The surface covered by the binder, on a LamB/YcsF family protein from Actinomycetes, consisted of strands near the two ends of the target chain, bordered by loops and helices. It offered backbone for hydrogen bonding, nonpolar side chains and some charged groups. The binder was a 63-residue minibinder with three helices and one strand. All structures and binding outcomes here were computed from modelled interfaces, and none was measured.

Target sequence: MGINSVAVVADLGESFGNYTIGGDDALLGLVTASNIACGFHAGDPRVMDKTVADCVERGIELGAHPGYPDLVGFGRRLIEASEEEIRTDVLYQLGALDAFARVHGGTITHVAPHGRMGSIAQTDAKHARAITDAIAAYNKDYVVICQRGLLAEESRKRGLEVGYVFL

Starting binder sequence: MKFKISPDIPDDAEDILKSLGVSIAVVNPSDEELDEAEKIQKKYKNDPNAIVKILRAILKLFS

Modelled complex:
Amino acid sequence: MGINSVAVVADLGESFGNYTIGGDDALLGLVTASNIACGFHAGDPRVMDKTVADCVERGIELGAHPGYPDLVGFGRRLIEASEEEIRTDVLYQLGALDAFARVHGGTITHVAPHGRMGSIAQTDAKHARAITDAIAAYNKDYVVICQRGLLAEESRKRGLEVGYVFL
Amino acid sequence: MKFKISPDIPDDAEDILKSLGVSIAVVNPSDEELDEAEKIQKKYKNDPNAIVKILRAILKLFS
Repeated sequence: MGINSVAVVADLGESFGNYTIGGDDALLGLVTASNIACGFHAGDPRVMDKTVADCVERGIELGAHPGYPDLVGFGRRLIEASEEEIRTDVLYQLGALDAFARVHGGTITHVAPHGRMGSIAQTDAKHARAITDAIAAYNKDYVVICQRGLLAEESRKRGLEVGYVFL
Repeated sequence: MKFKISPDIPDDAEDILKSLGVSIAVVNPSDEELDEAEKIQKKYKNDPNAIVKILRAILKLFS
């Protein structure tokens, strides 16, 4: 049933360059869905390509994990940005991950904003609109993963499905 | 977004789940279901096995 859709989810693909971050091998054996870093807060093209391939091979649902362009801060610091900058940053990250998904024969099913971008969108209308606008323009079938707040409200208003995250 | 049913989580998985970082996503819950899931999260907030207990209770709520 649509209201009974439940996933065990993890953030994956957060390595970059010569740094290994997280426990992706163990997580791939535990989860049914993934939030894959899109190269702004973490990840890079090599890591994104491998992470998407690993998820597709195991039947793990692919989600975009877009964030602020803040590798040093892991996207956890507030970055002052215009509505247009937020929208286009999210759109860019969606397109980047989607390219890897398509090449490996998978599809993105959801978007979970990362870190400070995700948390501020609960209470900041500018972020809620910008994120929702990017998703709705790119693919209205993506489920928006967030907590109660303005992003969830704006997403439903725009006809996007919402998934709520716990833990 | 279609997820498989409940994962089989061992009773002793708390430390590894905490170190790895997993979450539960629930699509289109009713307001009542969302309120109950939030209550479950609060109930186990300080439990030494909070992650395992919250995972099981929320998965049961939506099964």

With L34M+F62M, the binder's predicted hold on the target was essentially unchanged. In the binder's second helix, M34 met target R148, Y164 and F166 as leucine had; in its third, M62 still touched target V6. Flexible, nonpolar methionine apparently served at both sites, but the starting design was retained.

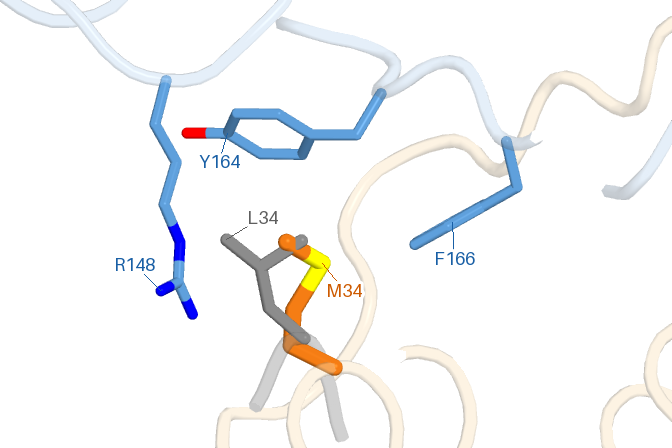
L34M beside target R148, Y164 and F166, with the old side chain gray, the new one orange and target residues blue. Here and below, any dashes link polar atoms that lie close in one sampled model; only those that persist from model to model count as bonds in the text.

Predicted binding after K4I+L20F+V27I was about the same, and the mutations were set aside. Binder loop residue 4 still touched target T32. F20, in the first helix, added target G22 to its neighbors G23 and L27, while I27, on the strand, reached target E161. The extra contact brought no evident benefit.

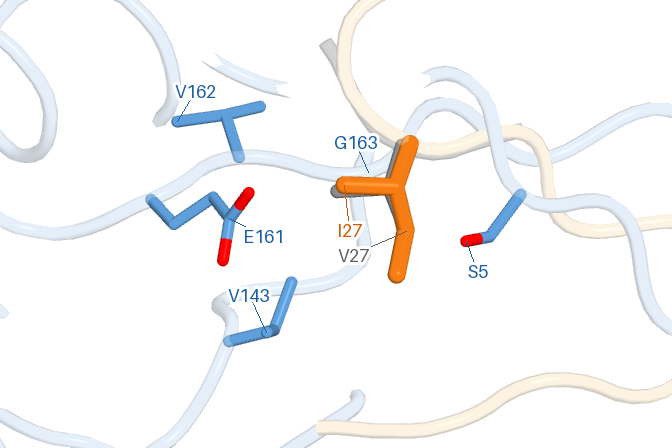
V27I with target S5, V143, E161, V162 and G163.

The mutations G21V+L34R+I58M were expected to make recognition of the target deteriorate, and were dropped. Binder V21 gained a backbone hydrogen bond to target D11, and M58 kept contact with target F166. R34, however, lost its packing against target R148. Repulsion between the arginines was a plausible cause, though untested alone.

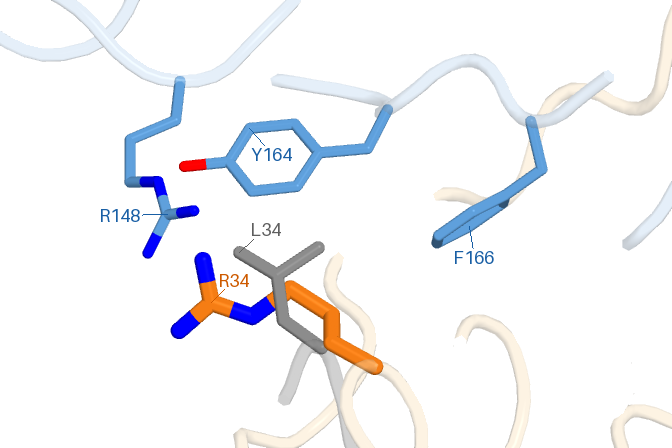
L34R with target R148, Y164 and F166.

Against the target, the L20F+D31E+Q41R form was predicted to perform worse than the best design so far, still the original. F20 again reached target G22. In the binder's second helix, E31 formed a salt bridge with target R148, while E38 lost its own. R41 gave up glutamine's contact with target F166 and its hydrogen bond to the L167 backbone. Since L20F had been tolerated earlier, suspicion fell on this helix.

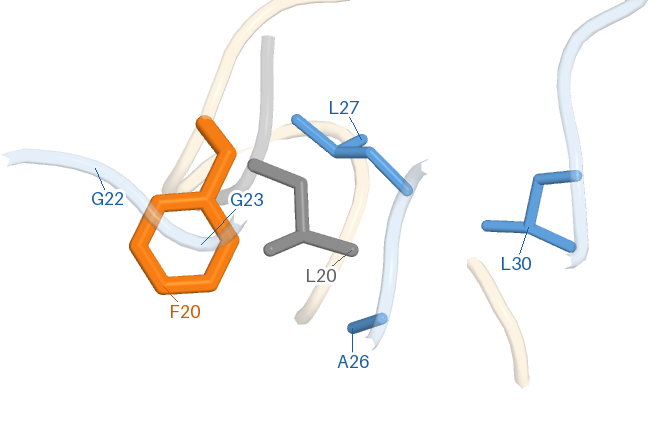
L20F with target G22, G23, A26, L27 and L30.

The modelled grip of the F3L+Q41N variant neither tightened nor loosened appreciably, and it was not adopted. Binder loop residue F3 had touched target S5, V6, A7 and E61; leucine kept only A7. N41 stayed against target F166 without the hydrogen bond to L167. The ring's broad footprint therefore seemed dispensable.

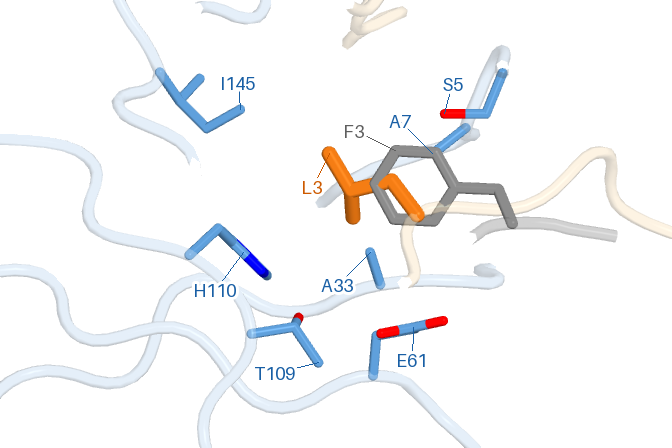
F3L, with the old binder laid onto the new pose, near target S5, A7, E61 and H110.

In the I16E+S23L variant, the predicted hold was stronger, making it the best design so far. On the binder's strand, L23 kept the backbone pairing with target V9 and traded serine's hydrogen bond to L167 for packing against target V9, V165 and L167. Residue 16, in the first helix, had no consistent target contact before or after. The gain probably came from covering that nonpolar patch, although the mutations were not separated.

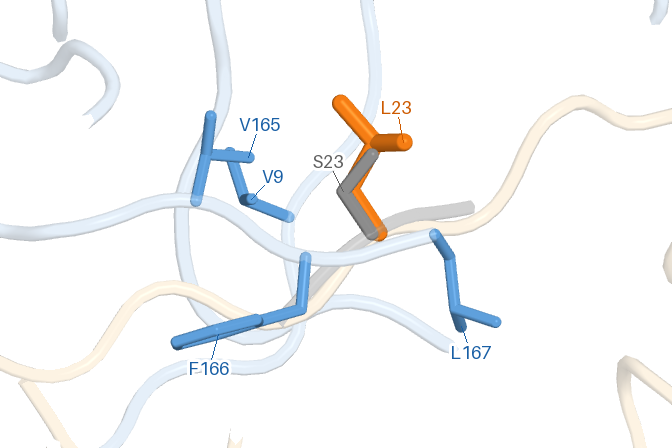
S23L with target V9, V165, F166 and L167.

With K4N+L20H+A37Q, the computed hold loosened greatly, and the design was discarded. Binder residue 4 remained peripheral. H20 kept target G23 and L27 but lost A26, and Q37 took alanine's place against target F166. Both put polar groups on nonpolar surface, where shedding water may have been costly. Binder D35 also lost its salt bridge to target R148.

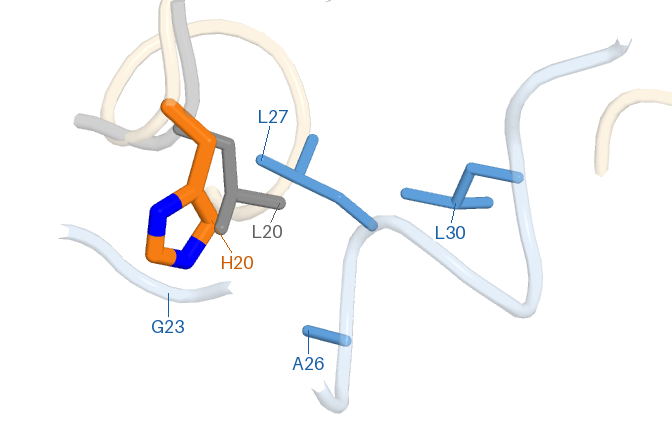
L20H with target G23, A26, L27 and L30.

Binding after L55R+L59M, both in the third helix, was predicted to be far weaker, so neither was kept. Binder L55 had rested against target L167, which arginine only grazed, while M59 made firmer contact with target V6. Binder I24 also lost L167. A charge in this nonpolar cluster was the likelier culprit.

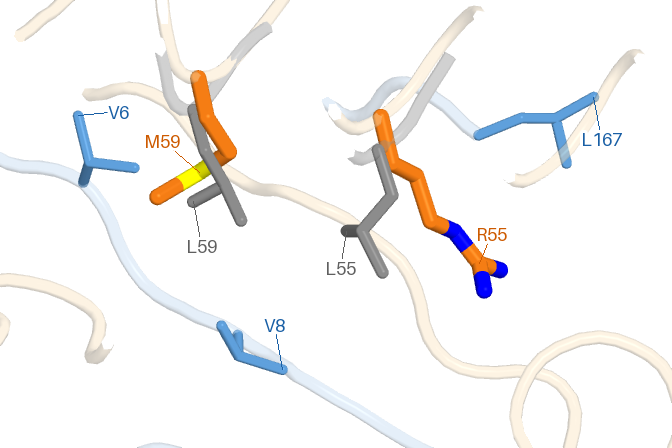
L59M and L55R with target V6, V8 and L167.

Recognition was expected to deteriorate with V26L+E38K, and the pair was rejected. On the strand, L26 preserved valine's contacts with target V6, Y164 and F166. K38 replaced a salt bridge to target R148 with a nearby like charge. Repulsion offered one explanation, and leucine's lower preference for strands another.

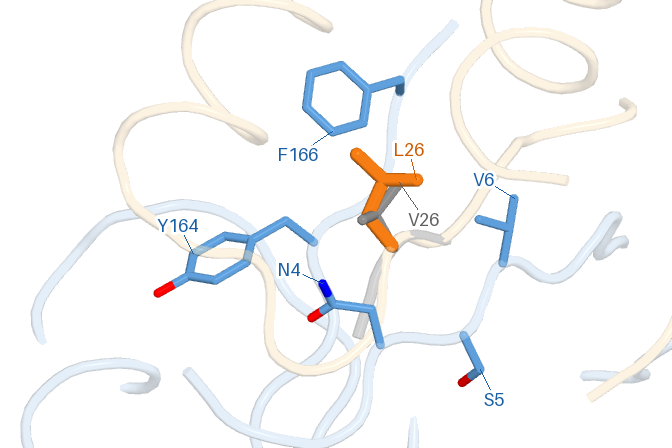
V26L with target N4, S5, V6, Y164 and F166.

The L23T+N28G+I51L form was predicted to perform worse against the target than the best design so far, which stood. Binder T23 added a hydrogen bond to the backbone of target V9 but lost leucine's nonpolar contacts, a likely cost. In the loop after the strand, G28 exchanged contact with target E161 for a backbone bond to I3. L51, in the third helix, still met target L167.

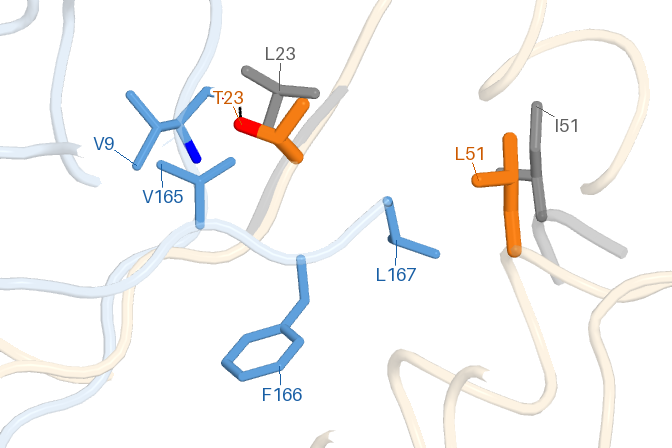
L23T and I51L with target V9, V165, F166 and L167.

The predicted grip of the K4T+V26F+L59Y variant loosened sharply, and it went no further. Binder T4 gained a hydrogen bond to the backbone of target L30, F26 kept valine's partners, and Y59 lost leucine's light touch on target V6 and V8. Elsewhere, binder I58 parted from target F166, suggesting that the bulky rings had disturbed the surrounding packing.

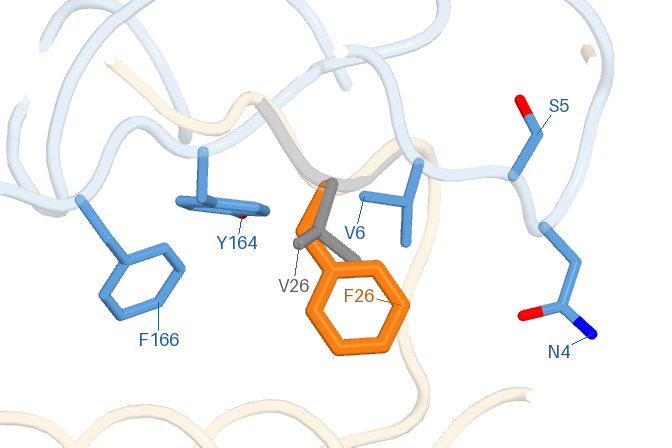
V26F with target N4, S5, V6, Y164 and F166.

In the M1T+L23Y+E33V variant, the modelled hold was much weaker, and the design was dropped. Binder T1 exchanged contact with target H110 for a hydrogen bond to S5. Y23 kept leucine's contacts and added hydrogen bonds to target D11 and N35. V33, in the second helix, lost glutamate's bond to target N4. Nearby binder contacts with target G23 and L167 vanished, perhaps through crowding by the tyrosine.

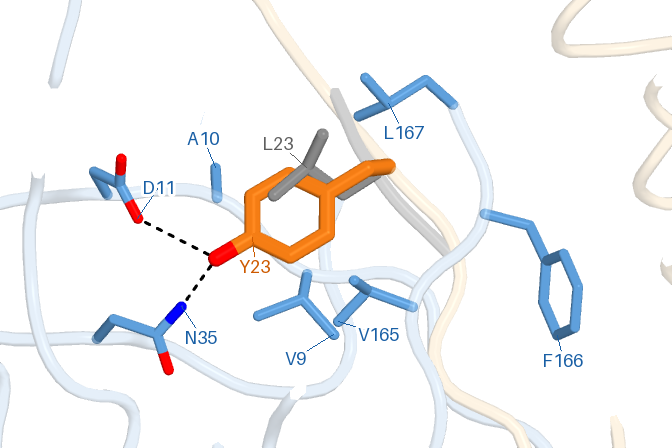
L23Y with target V9, D11, N35, V165 and L167.

With V22A+N28G+Q41N, the predicted hold tightened, and this became the best design so far. Binder loop residue 22 remained marginal, and N41 preserved glutamine's contacts with target F166 and L167. G28 bonded through its backbone to target I3 and E161 as well as V162, possibly helped by glycine's flexibility. Binder E16 and L17 also reached target L30. N28G and Q41N had each appeared earlier without a gain, so no single mutation could claim the credit.

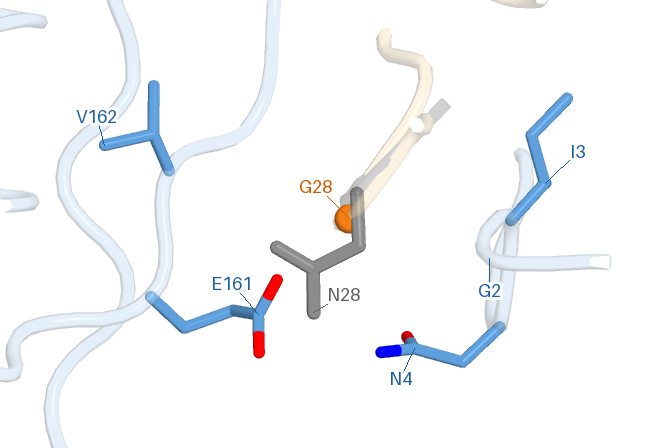
N28G with target G2, I3, N4, E161 and V162.

Predicted binding after F3N+A13D+E16L was stronger again, and all three mutations were carried forward. Binder N3 gave up the ring's contacts with target S5 and A7. In the first helix, D13 settled against target L30, and L16 covered A26 as well as L30. Leucine plausibly suited this nonpolar helix face better than glutamate, while asparagine suited a loop position with little target contact.

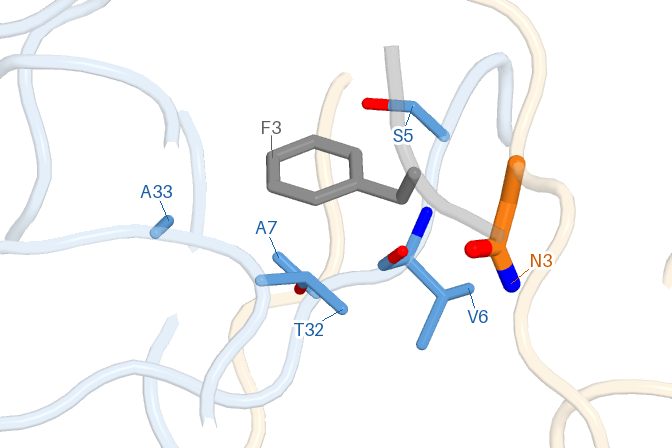
F3N with target S5, V6, A7, T32 and A33.

Recognition was expected to continue largely unaltered with L23V+D35K, which was not retained. Binder V23 touched target V9 and V165, where leucine had by now kept only V165, so a smaller aliphatic residue seemed adequate. K35 lost the salt bridge to target R148 and scarcely approached it, which may explain why this charge reversal was tolerated.

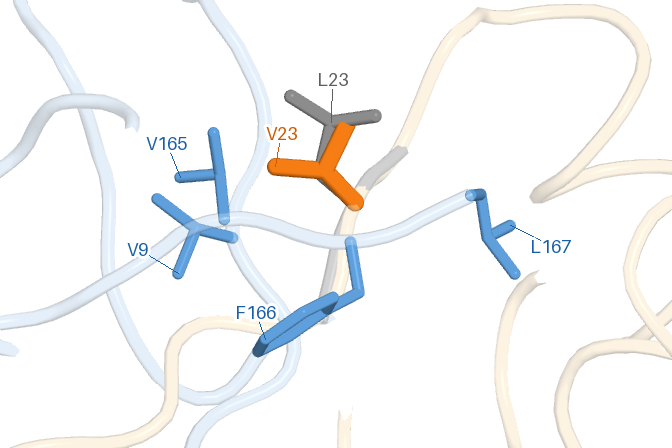
L23V with target V9, V165, F166 and L167.

Against the target, the L34F+E38L+F62M form was predicted to be on a par with the best design so far, and did not replace it. Binder F34 added target F166 to R148 and Y164, and M62 kept target I3 and V6. L38 stayed against F166 but forfeited the salt bridge to R148. Binder D31 switched from target R156 to R148, perhaps compensating.

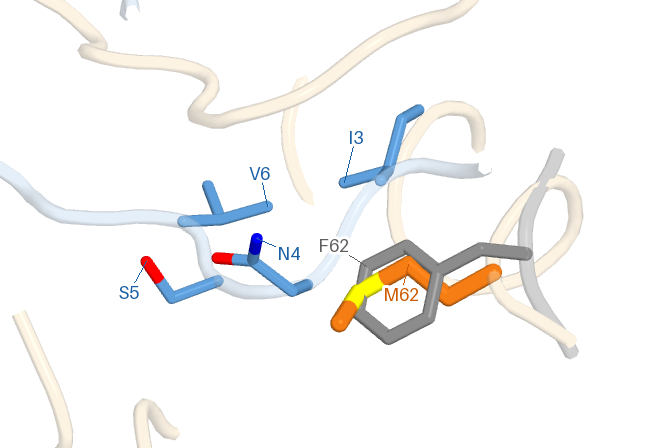
F62M with target I3, N4, S5 and V6.

The computed grip of the N3F+D35Q+N41Y variant loosened, and it was set aside. The restored binder F3 touched target V6, Q35 lost the bridge to target R148, and Y41 added packing against target L167. Meanwhile, binder I24 lost its backbone bond to target F166, and I51 lost L167. The tyrosine may have displaced the target's chain end.

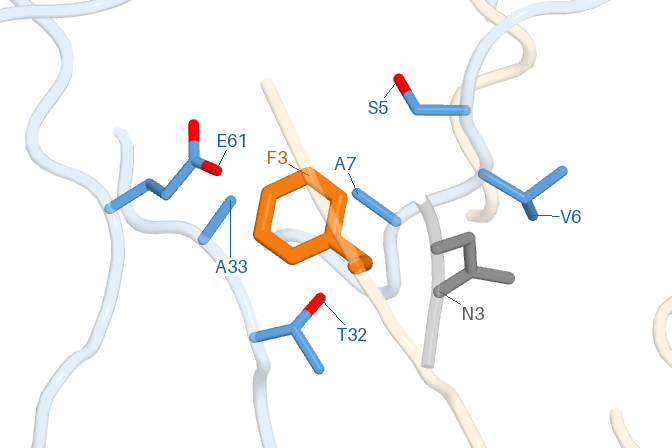
N3F with target S5, V6, A7, T32, A33 and E61.

In the A22E+L34M variant, the predicted hold was far weaker, and the design was rejected. No reliable bound arrangement emerged, so its contacts could not explain the result. Binder L34 had touched target R148 and Y164, and methionine had been tolerated there before. That pointed tentatively to A22E, which put a charge where alanine had skimmed the nonpolar target residues V8, V9, A10 and L167.

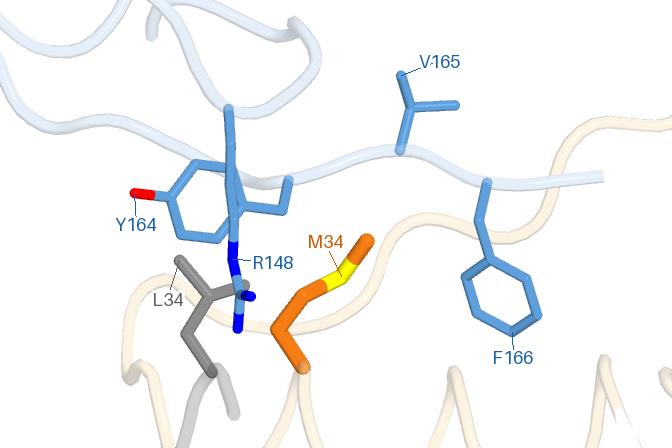
L34M with target R148, Y164, V165 and F166.

With N3H+I5S+S30T, the predicted hold was about unchanged, and the mutations were not kept. Binder loop residues 3 and 30 stayed at the fringe of the interface. S5 lost isoleucine's contacts with target V6, A7, V8 and T32. The contacts did not explain why that loss cost so little.

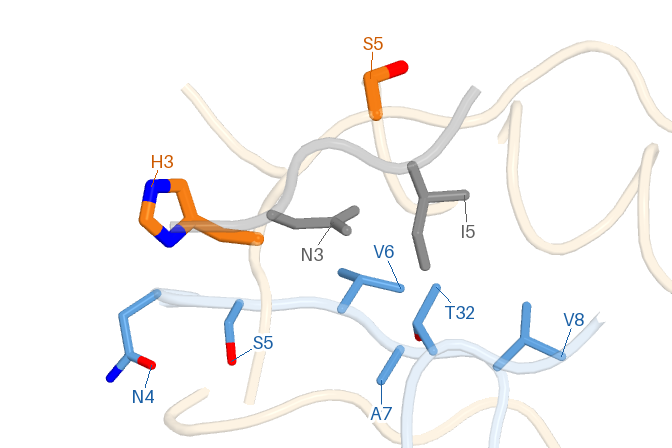
N3H and I5S with target N4, S5, V6, A7, V8 and T32.

The best design overall thus differed from the start by F3N+A13D+I16L+V22A+S23L+N28G+Q41N. It was predicted to bind far better than the starting design, and its interface was modelled with confidence.

Final binder sequence: MKNKISPDIPDDDEDLLKSLGALIAVVGPSDEELDEAEKINKKYKNDPNAIVKILRAILKLFS

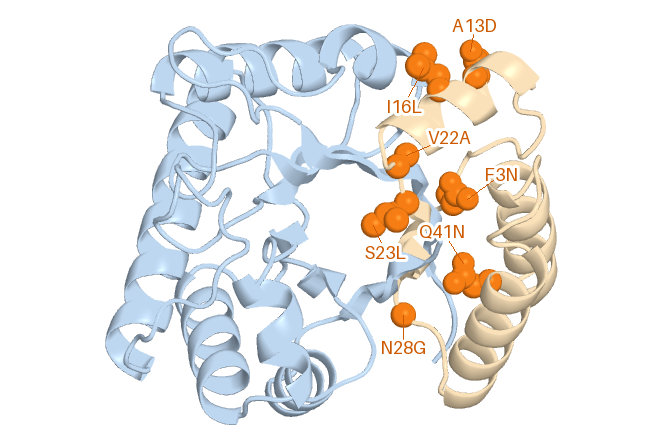
The final complex, with the target pale blue, the binder pale orange and side chains that differ from the start as orange spheres.

The predictions favored a binder whose residues 23 to 28 paired through their backbone with both target strands, along I3 to V9 and V162 to F166. Within that stretch they favored leucine or valine at 23, valine at 26 and, in the right company, glycine at 28. Around it they favored nonpolar cover: binder L16, L17 and L20 over the target helix bearing A26, L27 and L30; a hydrophobic residue at 34 and alanine at 37 by target Y164 and F166; and aliphatic residues at 51, 54, 55 and 59 against target L167, V8 and V6. An amide at binder position 41 could bond to the backbone of target L167. Acids at 31, 35 and 38 complemented target R156 and R148, although individual salt bridges appeared expendable.

The features to avoid were inferred from combined mutations, and so were less certain: positive charge close to target R148, charge at binder positions 22 and 55, polar groups at 20 and 37, threonine at 23, arginine at 41, and aromatic bulk at 23, 26, 41 and 59. Overall, the predictions favored intact strand pairing enclosed by well-fitted nonpolar side chains, and added contacts alone were a poor guide to improvement.